Scientist: The target is the protein-export chaperone SecB from Roseburia intestinalis: MNVTCADMAVVEVKFSRNIEFNSDQETEVSVKVEPVYGINENPEAENSRLMLSFTAGEEENKNNPFFCKIVIAGIYEWNGASAEDAEKEIMTTGIKQLMSFVTAYFHDLTLKSGLQPVILPPMEFDDVQ

The starting design is a 63-residue minibinder: MSEDLWKGPRKFKITAKVRRDTSSGKVTFEITMDVPEELAEKLKEELEELFRAFLEQIVKILQ

A model of the two together, with the target as the first chain:
């Protein structure tokens, strides 16, 4: 079985920081990830789309420090396998691939907006005062 | 691509709530997963791992 990611694209990104967020308030951030898998209507096409919708926080909620929405899609192709076997591979490996991309994208957004504490300490090659 | 080209959508949902308690400063989260049975326990375990790593970023933001 040979399954490949033929195309991958960010479909939507929405991000806002609540600059008036007060850390003294009780805070709850809701997070949701929704993969949606669909196969080409033409059974001979041997391709499919995996779409992953991610949201974190709530728009216009002053008790949240941010709102983020990221939608990413991948187009997958296969040969020498049934559509069922390809789906199993895509719904495991493909979801991990798209989730990793979302994780990196979210990290970048929170870093550039000033929300990001350093996830890993920076390497220091110069210890001079 | 139009939704008309893609049939039989298989869809599932992973959610969490990340909460900071102002009195203790403690940040906690809980995860709920609704994964189809045919996608096996291995998928569920791997997705939980990835999702927990992601939630840790939000935990640090709230701290």
């Amino acid at each position: 079985m040979n399954v490949t990611c033929a195309d991958m694209a960010v479909v939507e990104v929405k991000f806002s920081r609540n600059i008036e967020f007060n850390s003294d308030q009780e805070t709850e951030v809701s997070v949701k990830v929704e993969p949606v898998y669909g196969i080409n209507e033409n059974p001979e096409a041997e391709n499919s789309r995996l779409m992953l919708s991610f949201t974190a926080g709530e728009e216009e909620n002053k008790n949240n420090p941010f709102f983020c929405k990221i939608v990413i899609a991948g187009i997958y192709e296969w040969n020498g396998a049934s559509a069922e076997d390809a789906e199993k591979e895509i719904m495991t490996t493909g979801i991990k691939q798209l989730m990793s991309f979302v994780t990196a994208y979210f990290h970048d957004l929170t870093l550039k907006s000033g929300l990001q504490p350093v996830i890993l300490p920076p390497m220091e090659f110069d210890d001079v005062q | 691509m139009s939704e008309d080209l893609w049939k039989g959508p298989r869809k599932f949902k992973i959610t969490a709530k990340v909460r900071r308690d102002t009195s203790s400063g403690k940040v906690t989260f809980e995860i709920t997963m609704d994964v189809p049975e045919e996608l096996a326990e291995k998928l569920k375990e791997e997705l939980e791992e990835l999702f927990r790593a992601f939630l840790e970023q939000i935990v640090k933001i709230l701290q």

Where do they meet?

Colleague: The binder's opening loop and first strand run along target residues 27 to 41, making backbone hydrogen bonds. Its helix covers a largely hydrophobic surface that includes target Val31, Phe66, Met99 and Phe106. Every structure and binding outcome here is computed, not measured.

Scientist: Is the K13V, R20Y, L50F candidate going to bind worse?

Colleague: No, about equally in the prediction, so the starting design stays. On the binder's strand, Val13 keeps lysine's contacts, while Tyr20 loses arginine's hydrogen bonds to the backbone of target Ser23 and Gln25. On the helix, Phe50 gives up target Lys96 and Met99 and only grazes Thr103.

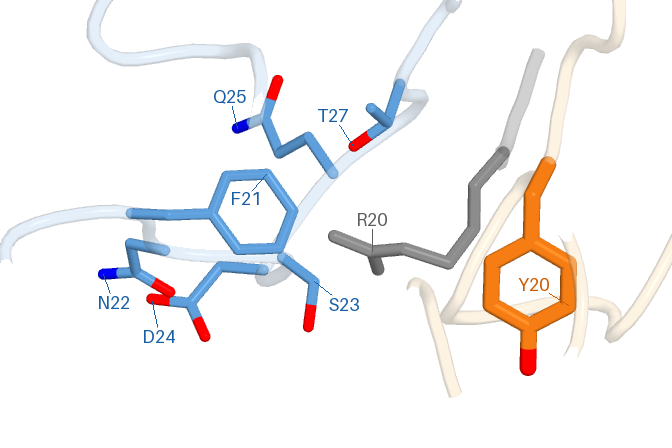
R20Y near target Ser23, Gln25 and Thr27, with the old side chain gray, the new one orange and target residues blue. Only one of the repeated predictions is pictured each time, with dashes for its possible hydrogen bonds; only those that persist from model to model count as bonds in the text.

Scientist: Does K17R, R20M, K60Y outperform the starting design?

Colleague: No, it is predicted to underperform badly. Binder Arg17 preserves the salt bridge to target Glu28, and Tyr60 reaches target Gln116 and Val118. But Met20 cannot supply arginine's side-chain hydrogen bonds, and the helix loses packing on target Val31 and Ile95. Either loss could contribute.

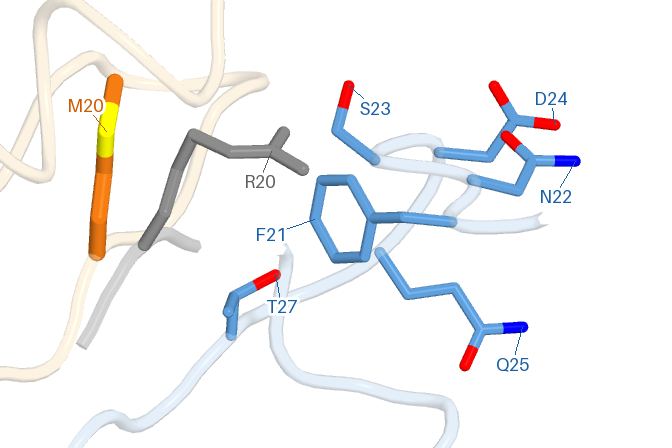
R20M beside target Ser23, Gln25 and Thr27.

Scientist: Should E3Q, K7R, I14V be avoided?

Colleague: As a set, yes; predicted binding drops. Binder position 3 still has no steady partner, while Arg7 and Val14 keep their backbone bonds to target Ile39 and Val33. Packing on target Ile39 and Ile95 fades, but other contacts appear, leaving the cause unclear.

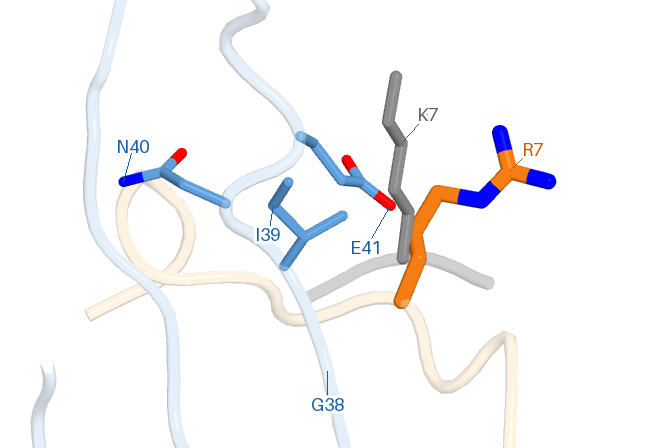
K7R beside target Ile39 and Glu41.

Scientist: R19E, E46D, L50R: keep or toss?

Colleague: Toss; modelled binding is far worse, with no reliable placement. Binder Arg19 pairs with target Glu28 beforehand, so glutamate there may be repelled. On the helix, Asp46 shortens the partner of target Lys96, and Arg50 brings positive charge where leucine rests against that lysine and target Met99.

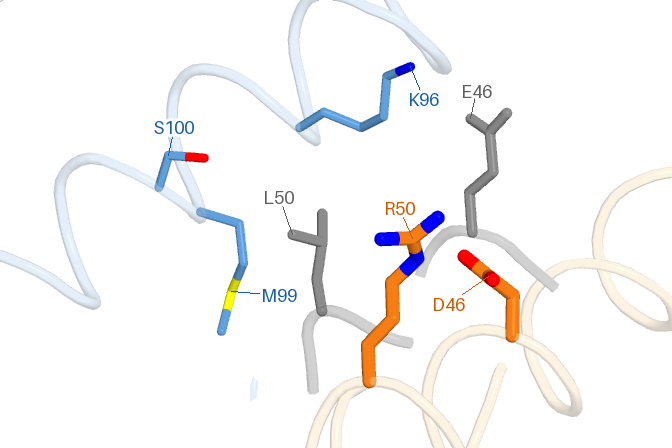
L50R and E46D laid onto the earlier design's pose, near target Lys96 and Met99.

Scientist: Will R20M, L39F, I58G bind worse?

Colleague: Yes, it is predicted to, and the binder shifts. Its Phe39 gains packing on target Lys88, Met91 and Thr92. However, Gly58 removes a helix side chain covering target Val29, Phe66 and Phe106, and Met20 again forfeits hydrogen bonds. The losses presumably outweigh the gain.

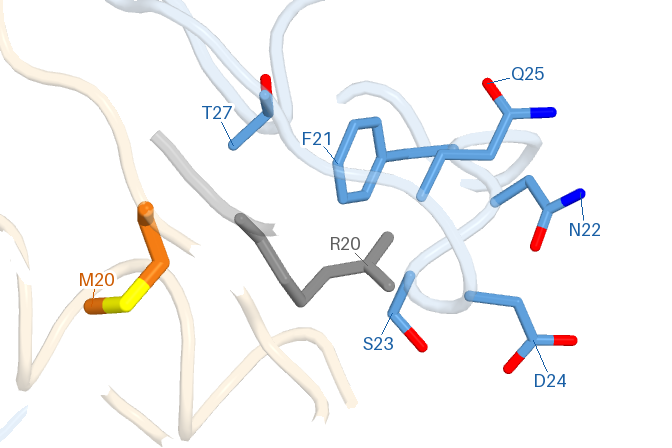
R20M with target Ser23, Asp24 and Gln25.

Scientist: Does K11N, F12D, E46D beat the starting design?

Colleague: No, its predicted binding is much weaker and its placement uncertain. In the starting loop, Lys11 touches target Val36, and Phe12 nestles against target Pro35, Met91 and Ile95. Burying aspartate in that oily patch is probably costly, though no swap is isolated.

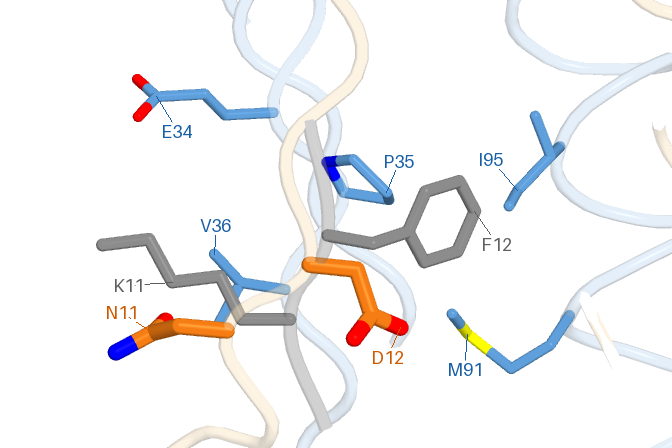
F12D and K11N near target Pro35, Val36, Met91 and Ile95.

Scientist: Should E3D, L50F, F54L be avoided?

Colleague: No, it greatly boosts predicted binding, and all three swaps carry forward into the best design so far. Binder Asp3 forms a new salt bridge with target Arg49. Phe50 spreads across target Met99, Thr103, Leu120 and Met123. Leu54 releases target Phe54, Met99 and Thr103, retains Val31 and Phe106, and adds Leu120.

Scientist: Why does L50F behave differently this time?

Colleague: Binder positions 50 and 54 are one helical turn apart, so shrinking 54 plausibly makes room for the ring at 50. That is an inference, and the salt bridge may share the credit.

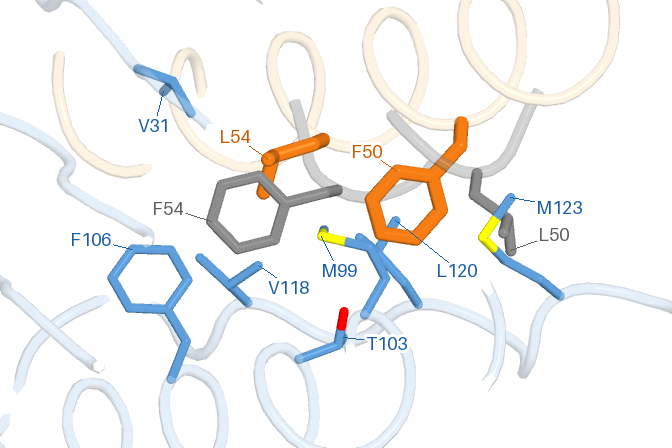
F54L and L50F among target Met99, Thr103, Phe106, Leu120 and Met123.

Scientist: L5F, F12L, A16G: keep or toss?

Colleague: Either; computed binding is about the same, so the design stays unchanged. Binder Phe5 adds packing on target Asn40 and Glu41, while Leu12 holds target Pro35 and Met91 but misses Ile95. Gly16 keeps the backbone bond to target Val31, which needs no side chain.

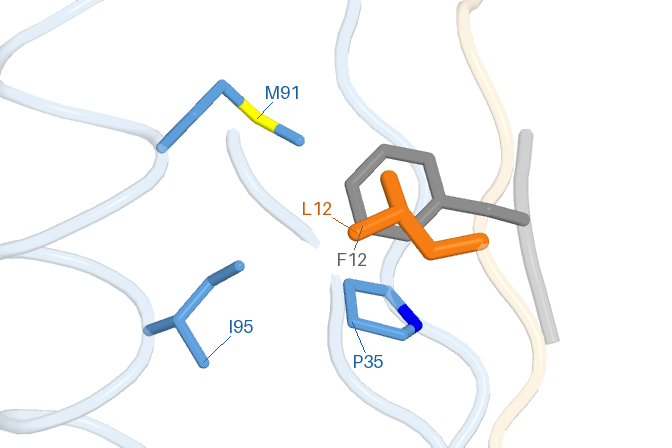
F12L beside target Pro35, Met91 and Ile95.

Scientist: Is F12D, T22S, I61R going to bind worse?

Colleague: Yes, far worse by prediction, with no dependable pose. Binder Thr22 ordinarily lies against target Asp24 and Gln25, and Ile61 against target Pro65, Phe66 and Leu115. Serine is a mild change, so charges at the hydrophobic positions 12 and 61 are the likelier causes.

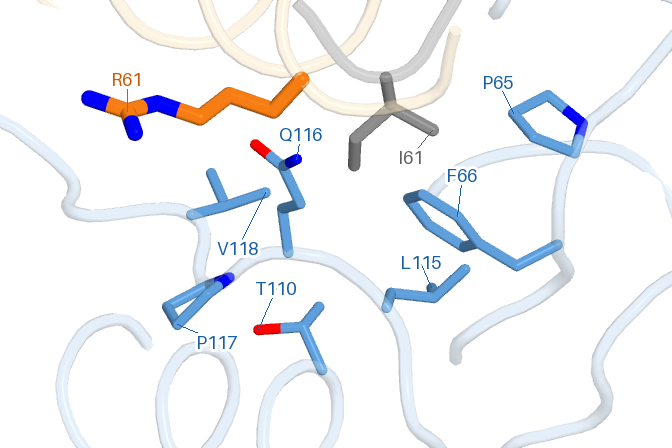
I61R near target Pro65, Phe66, Leu115 and Gln116.

Scientist: Does A16Y, A53Y, I61E outperform the best design so far?

Colleague: No, it is expected to bind much less well. Binder Tyr16 merely retains its backbone bond, and Tyr53 finds no lasting partner. Glu61 stays against target Pro65, Phe66 and Leu115, probably poor company for a charge. Binder Leu54 also loses target Leu120.

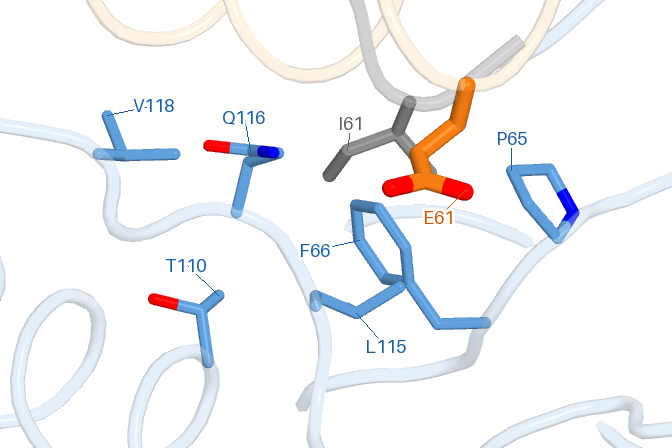
I61E near target Pro65, Phe66 and Leu115.

Scientist: Should E46D, L55Y, K60P be avoided?

Colleague: Yes, modelled binding drops sharply. Binder Asp46 still pairs with target Lys96, but Tyr55 has no stable contact, and Phe50 loses target Leu120 and Met123. Pro60 trades target Gln116 for Pro117 and, lacking a backbone amide hydrogen, may disrupt the helix.

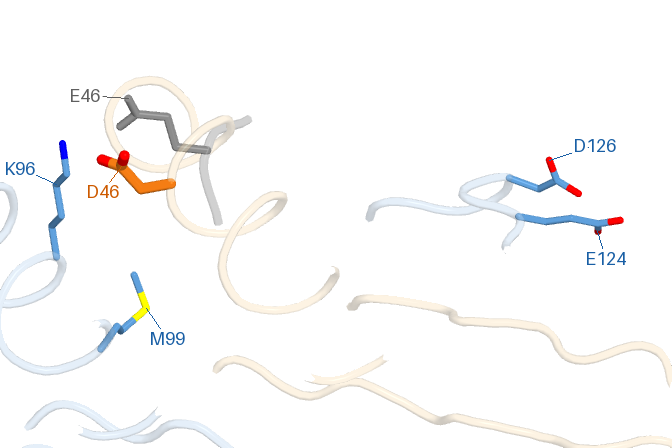
E46D with target Lys96, Glu124 and Asp126.

Scientist: F12I, T22N, I58V: keep or toss?

Colleague: Toss; predicted binding worsens greatly, and no trustworthy pose emerges. The branched Ile12 may fit phenylalanine's site poorly, Val58 may fall short of target Val29, and Asn22 alters the loop facing target Asp24. Without a pose, these remain guesses.

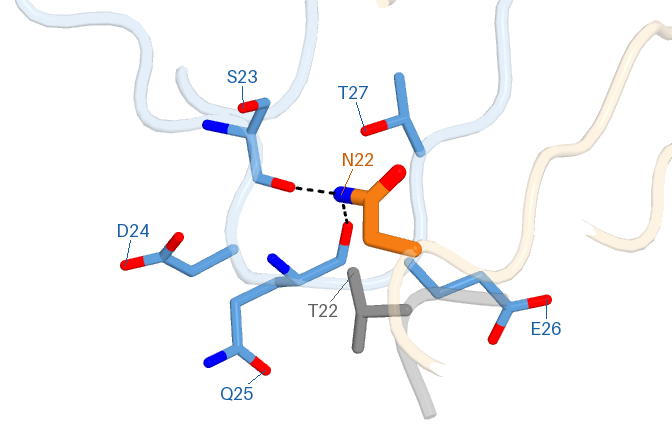
T22N beside target Asp24, Gln25 and Glu26.

Scientist: Will F12L, E46D, F51G bind worse?

Colleague: Yes, much worse in the model, with the placement unresolved. Binder Leu12 is tolerated in an earlier candidate, which points toward the other swaps. Gly51 removes the ring covering target Val31 and Val33 and may loosen the helix; Asp46 could also contribute.

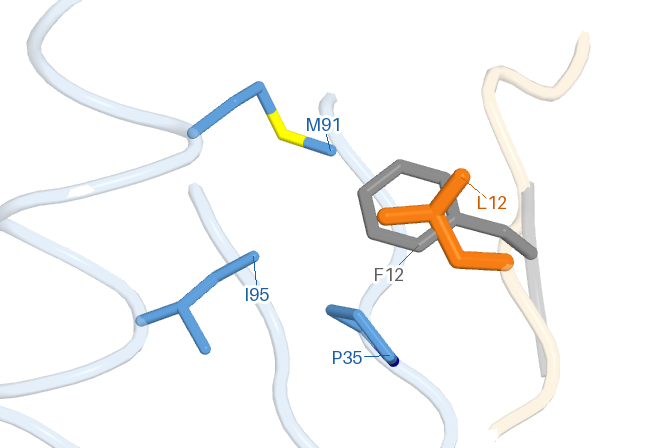
F12L with target Pro35, Met91 and Ile95.

Scientist: Does K11R, R20N, L54F outperform the best design so far?

Colleague: No, predicted binding falls far short. Binder Arg11 still touches target Val36, but Asn20 loses the bond to target Ser23. The restored binder Phe54 exchanges target Val31 and Leu120 for the target's own Phe54. This fits a preference for leucine beside binder Phe50, without proving it.

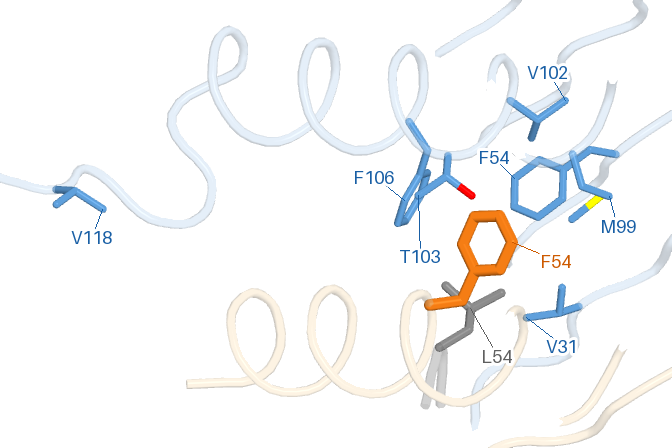
L54F among target Val31, Phe54 and Phe106.

Scientist: Should K7F, K11L, K60S be avoided?

Colleague: Yes, computed binding drops. Binder Phe7 and Ser60 keep the existing contacts, while Leu11 moves from target Val36 to Tyr37 and Met91. That may distort the binder's loop, since its backbone bond to target Pro35 and its salt bridge to target Arg49 both disappear.

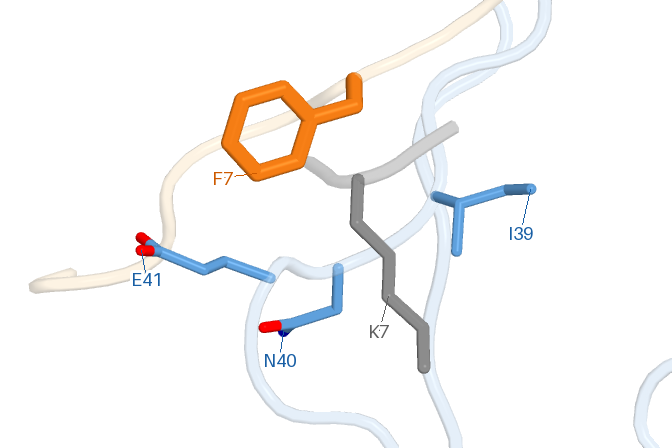
K7F beside target Ile39, Asn40 and Glu41.

Scientist: L5E, K17A, T22I: keep or toss?

Colleague: Toss; expected binding is far weaker. Binder Glu5 keeps its backbone bond, and Ile22 adds one to target Glu26. However, Ala17 cannot form lysine's salt bridge with target Glu28, and binder Asp3 loses target Arg49. Those charge pairs may matter more than the additions.

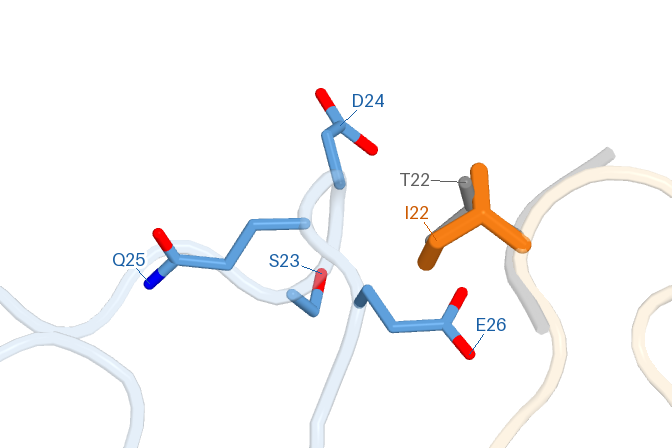
T22I beside target Asp24, Gln25 and Glu26.

Scientist: Is D3W, L39H, F51A going to bind worse?

Colleague: Yes, the prediction is far worse. Binder Trp3 trades its salt bridge for broad packing around target Met8, Arg49 and Ile75. Meanwhile His39 leaves target Met91 for Lys88, and Ala51 abandons target Val31 and Val33. Extra loop contact apparently cannot offset the losses along the helix.

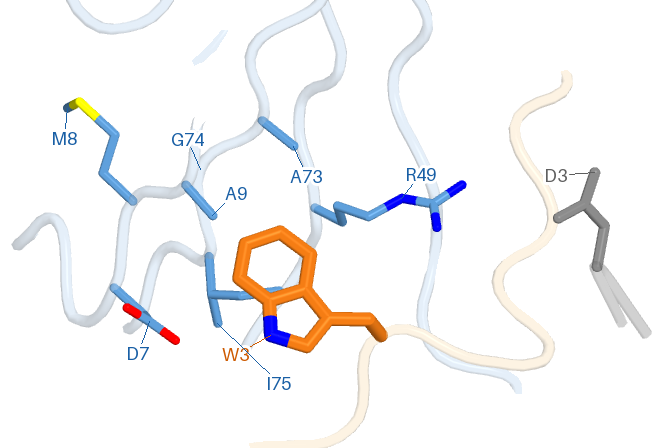
D3W near target Met8, Arg49 and Ile75, with the old binder laid onto the new pose.

Scientist: Does D21E, F50Y, L55Q beat the best design so far?

Colleague: No, it is predicted to underperform substantially. Binder Tyr50 keeps the ring's packing and adds a hydrogen bond to target Thr103, Glu21 escapes the like charge of target Glu26, and Gln55 loses only a glancing contact with target Val31. These changes don't explain the result, though the strand's lost packing on target Lys32 and Glu34 and lost salt bridge to Glu28 might.

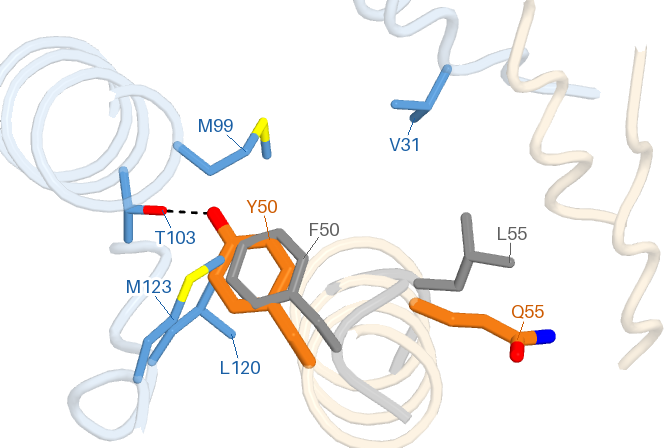
F50Y and L55Q near target Val31, Met99 and Thr103.

Scientist: Should D4A, R10L, I14V be avoided?

Colleague: No, predicted binding improves, and all three carry forward. In the binder's loop, Leu10 keeps the backbone bond to target Tyr37 and replaces a salt bridge to target Glu87 with packing on Glu87 and Met91. Binder Ala4 remains peripheral, and Val14 retains its backbone bond to target Val33. Added hydrophobic cover from Leu10 is a plausible reason, though it is never tested alone.

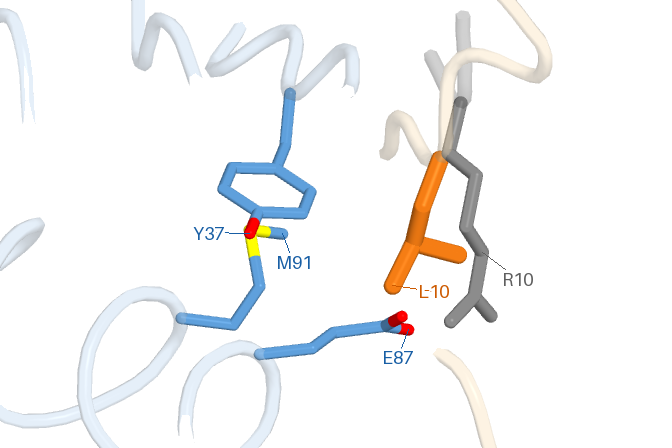
R10L beside target Tyr37, Glu87 and Met91.

Scientist: Which design is best overall?

Colleague: That one, predicted to bind far better than the start. It carries E3D, D4A, R10L, I14V, L50F and F54L: MSDALWKGPLKFKVTAKVRRDTSSGKVTFEITMDVPEELAEKLKEELEEFFRALLEQIVKILQ

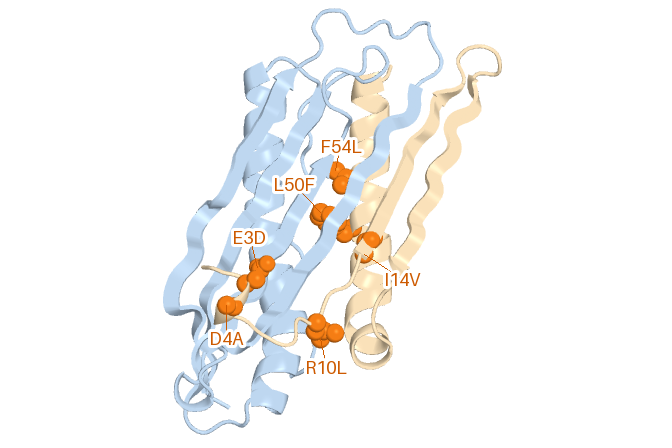
The final complex, with the target pale blue, the binder pale orange and side chains that differ from the start as orange spheres.

Scientist: So what does this target want from a binder?

Colleague: The predictions favor backbone pairing along the target's strand, with hydrophobic side chains beside it: binder Trp6 near target Ile39 and Ile75, Leu10 on target Met91, and phenylalanine or leucine at 12. Polar contacts complete that edge, with binder Lys17 pairing with target Glu28 and binder Arg20 reaching the backbone of target Ser23, although one candidate tolerates tyrosine at 20.

On the binder's helix, they favor Phe50 with the smaller Leu54, together covering target Met99, Thr103, Phe106, Leu120 and Met123. They also favor retaining Phe51, Ile58 and Ile61 for hydrophobic packing, and Glu46 opposite target Lys96.

Because the swaps come in groups, individual blame is tentative. Still, the predictions argue against charges at binder positions 12 and 61, tiny side chains at 51 and 58, and proline in the helix. New contacts at the edges are no guarantee of improvement when the central packing gives way.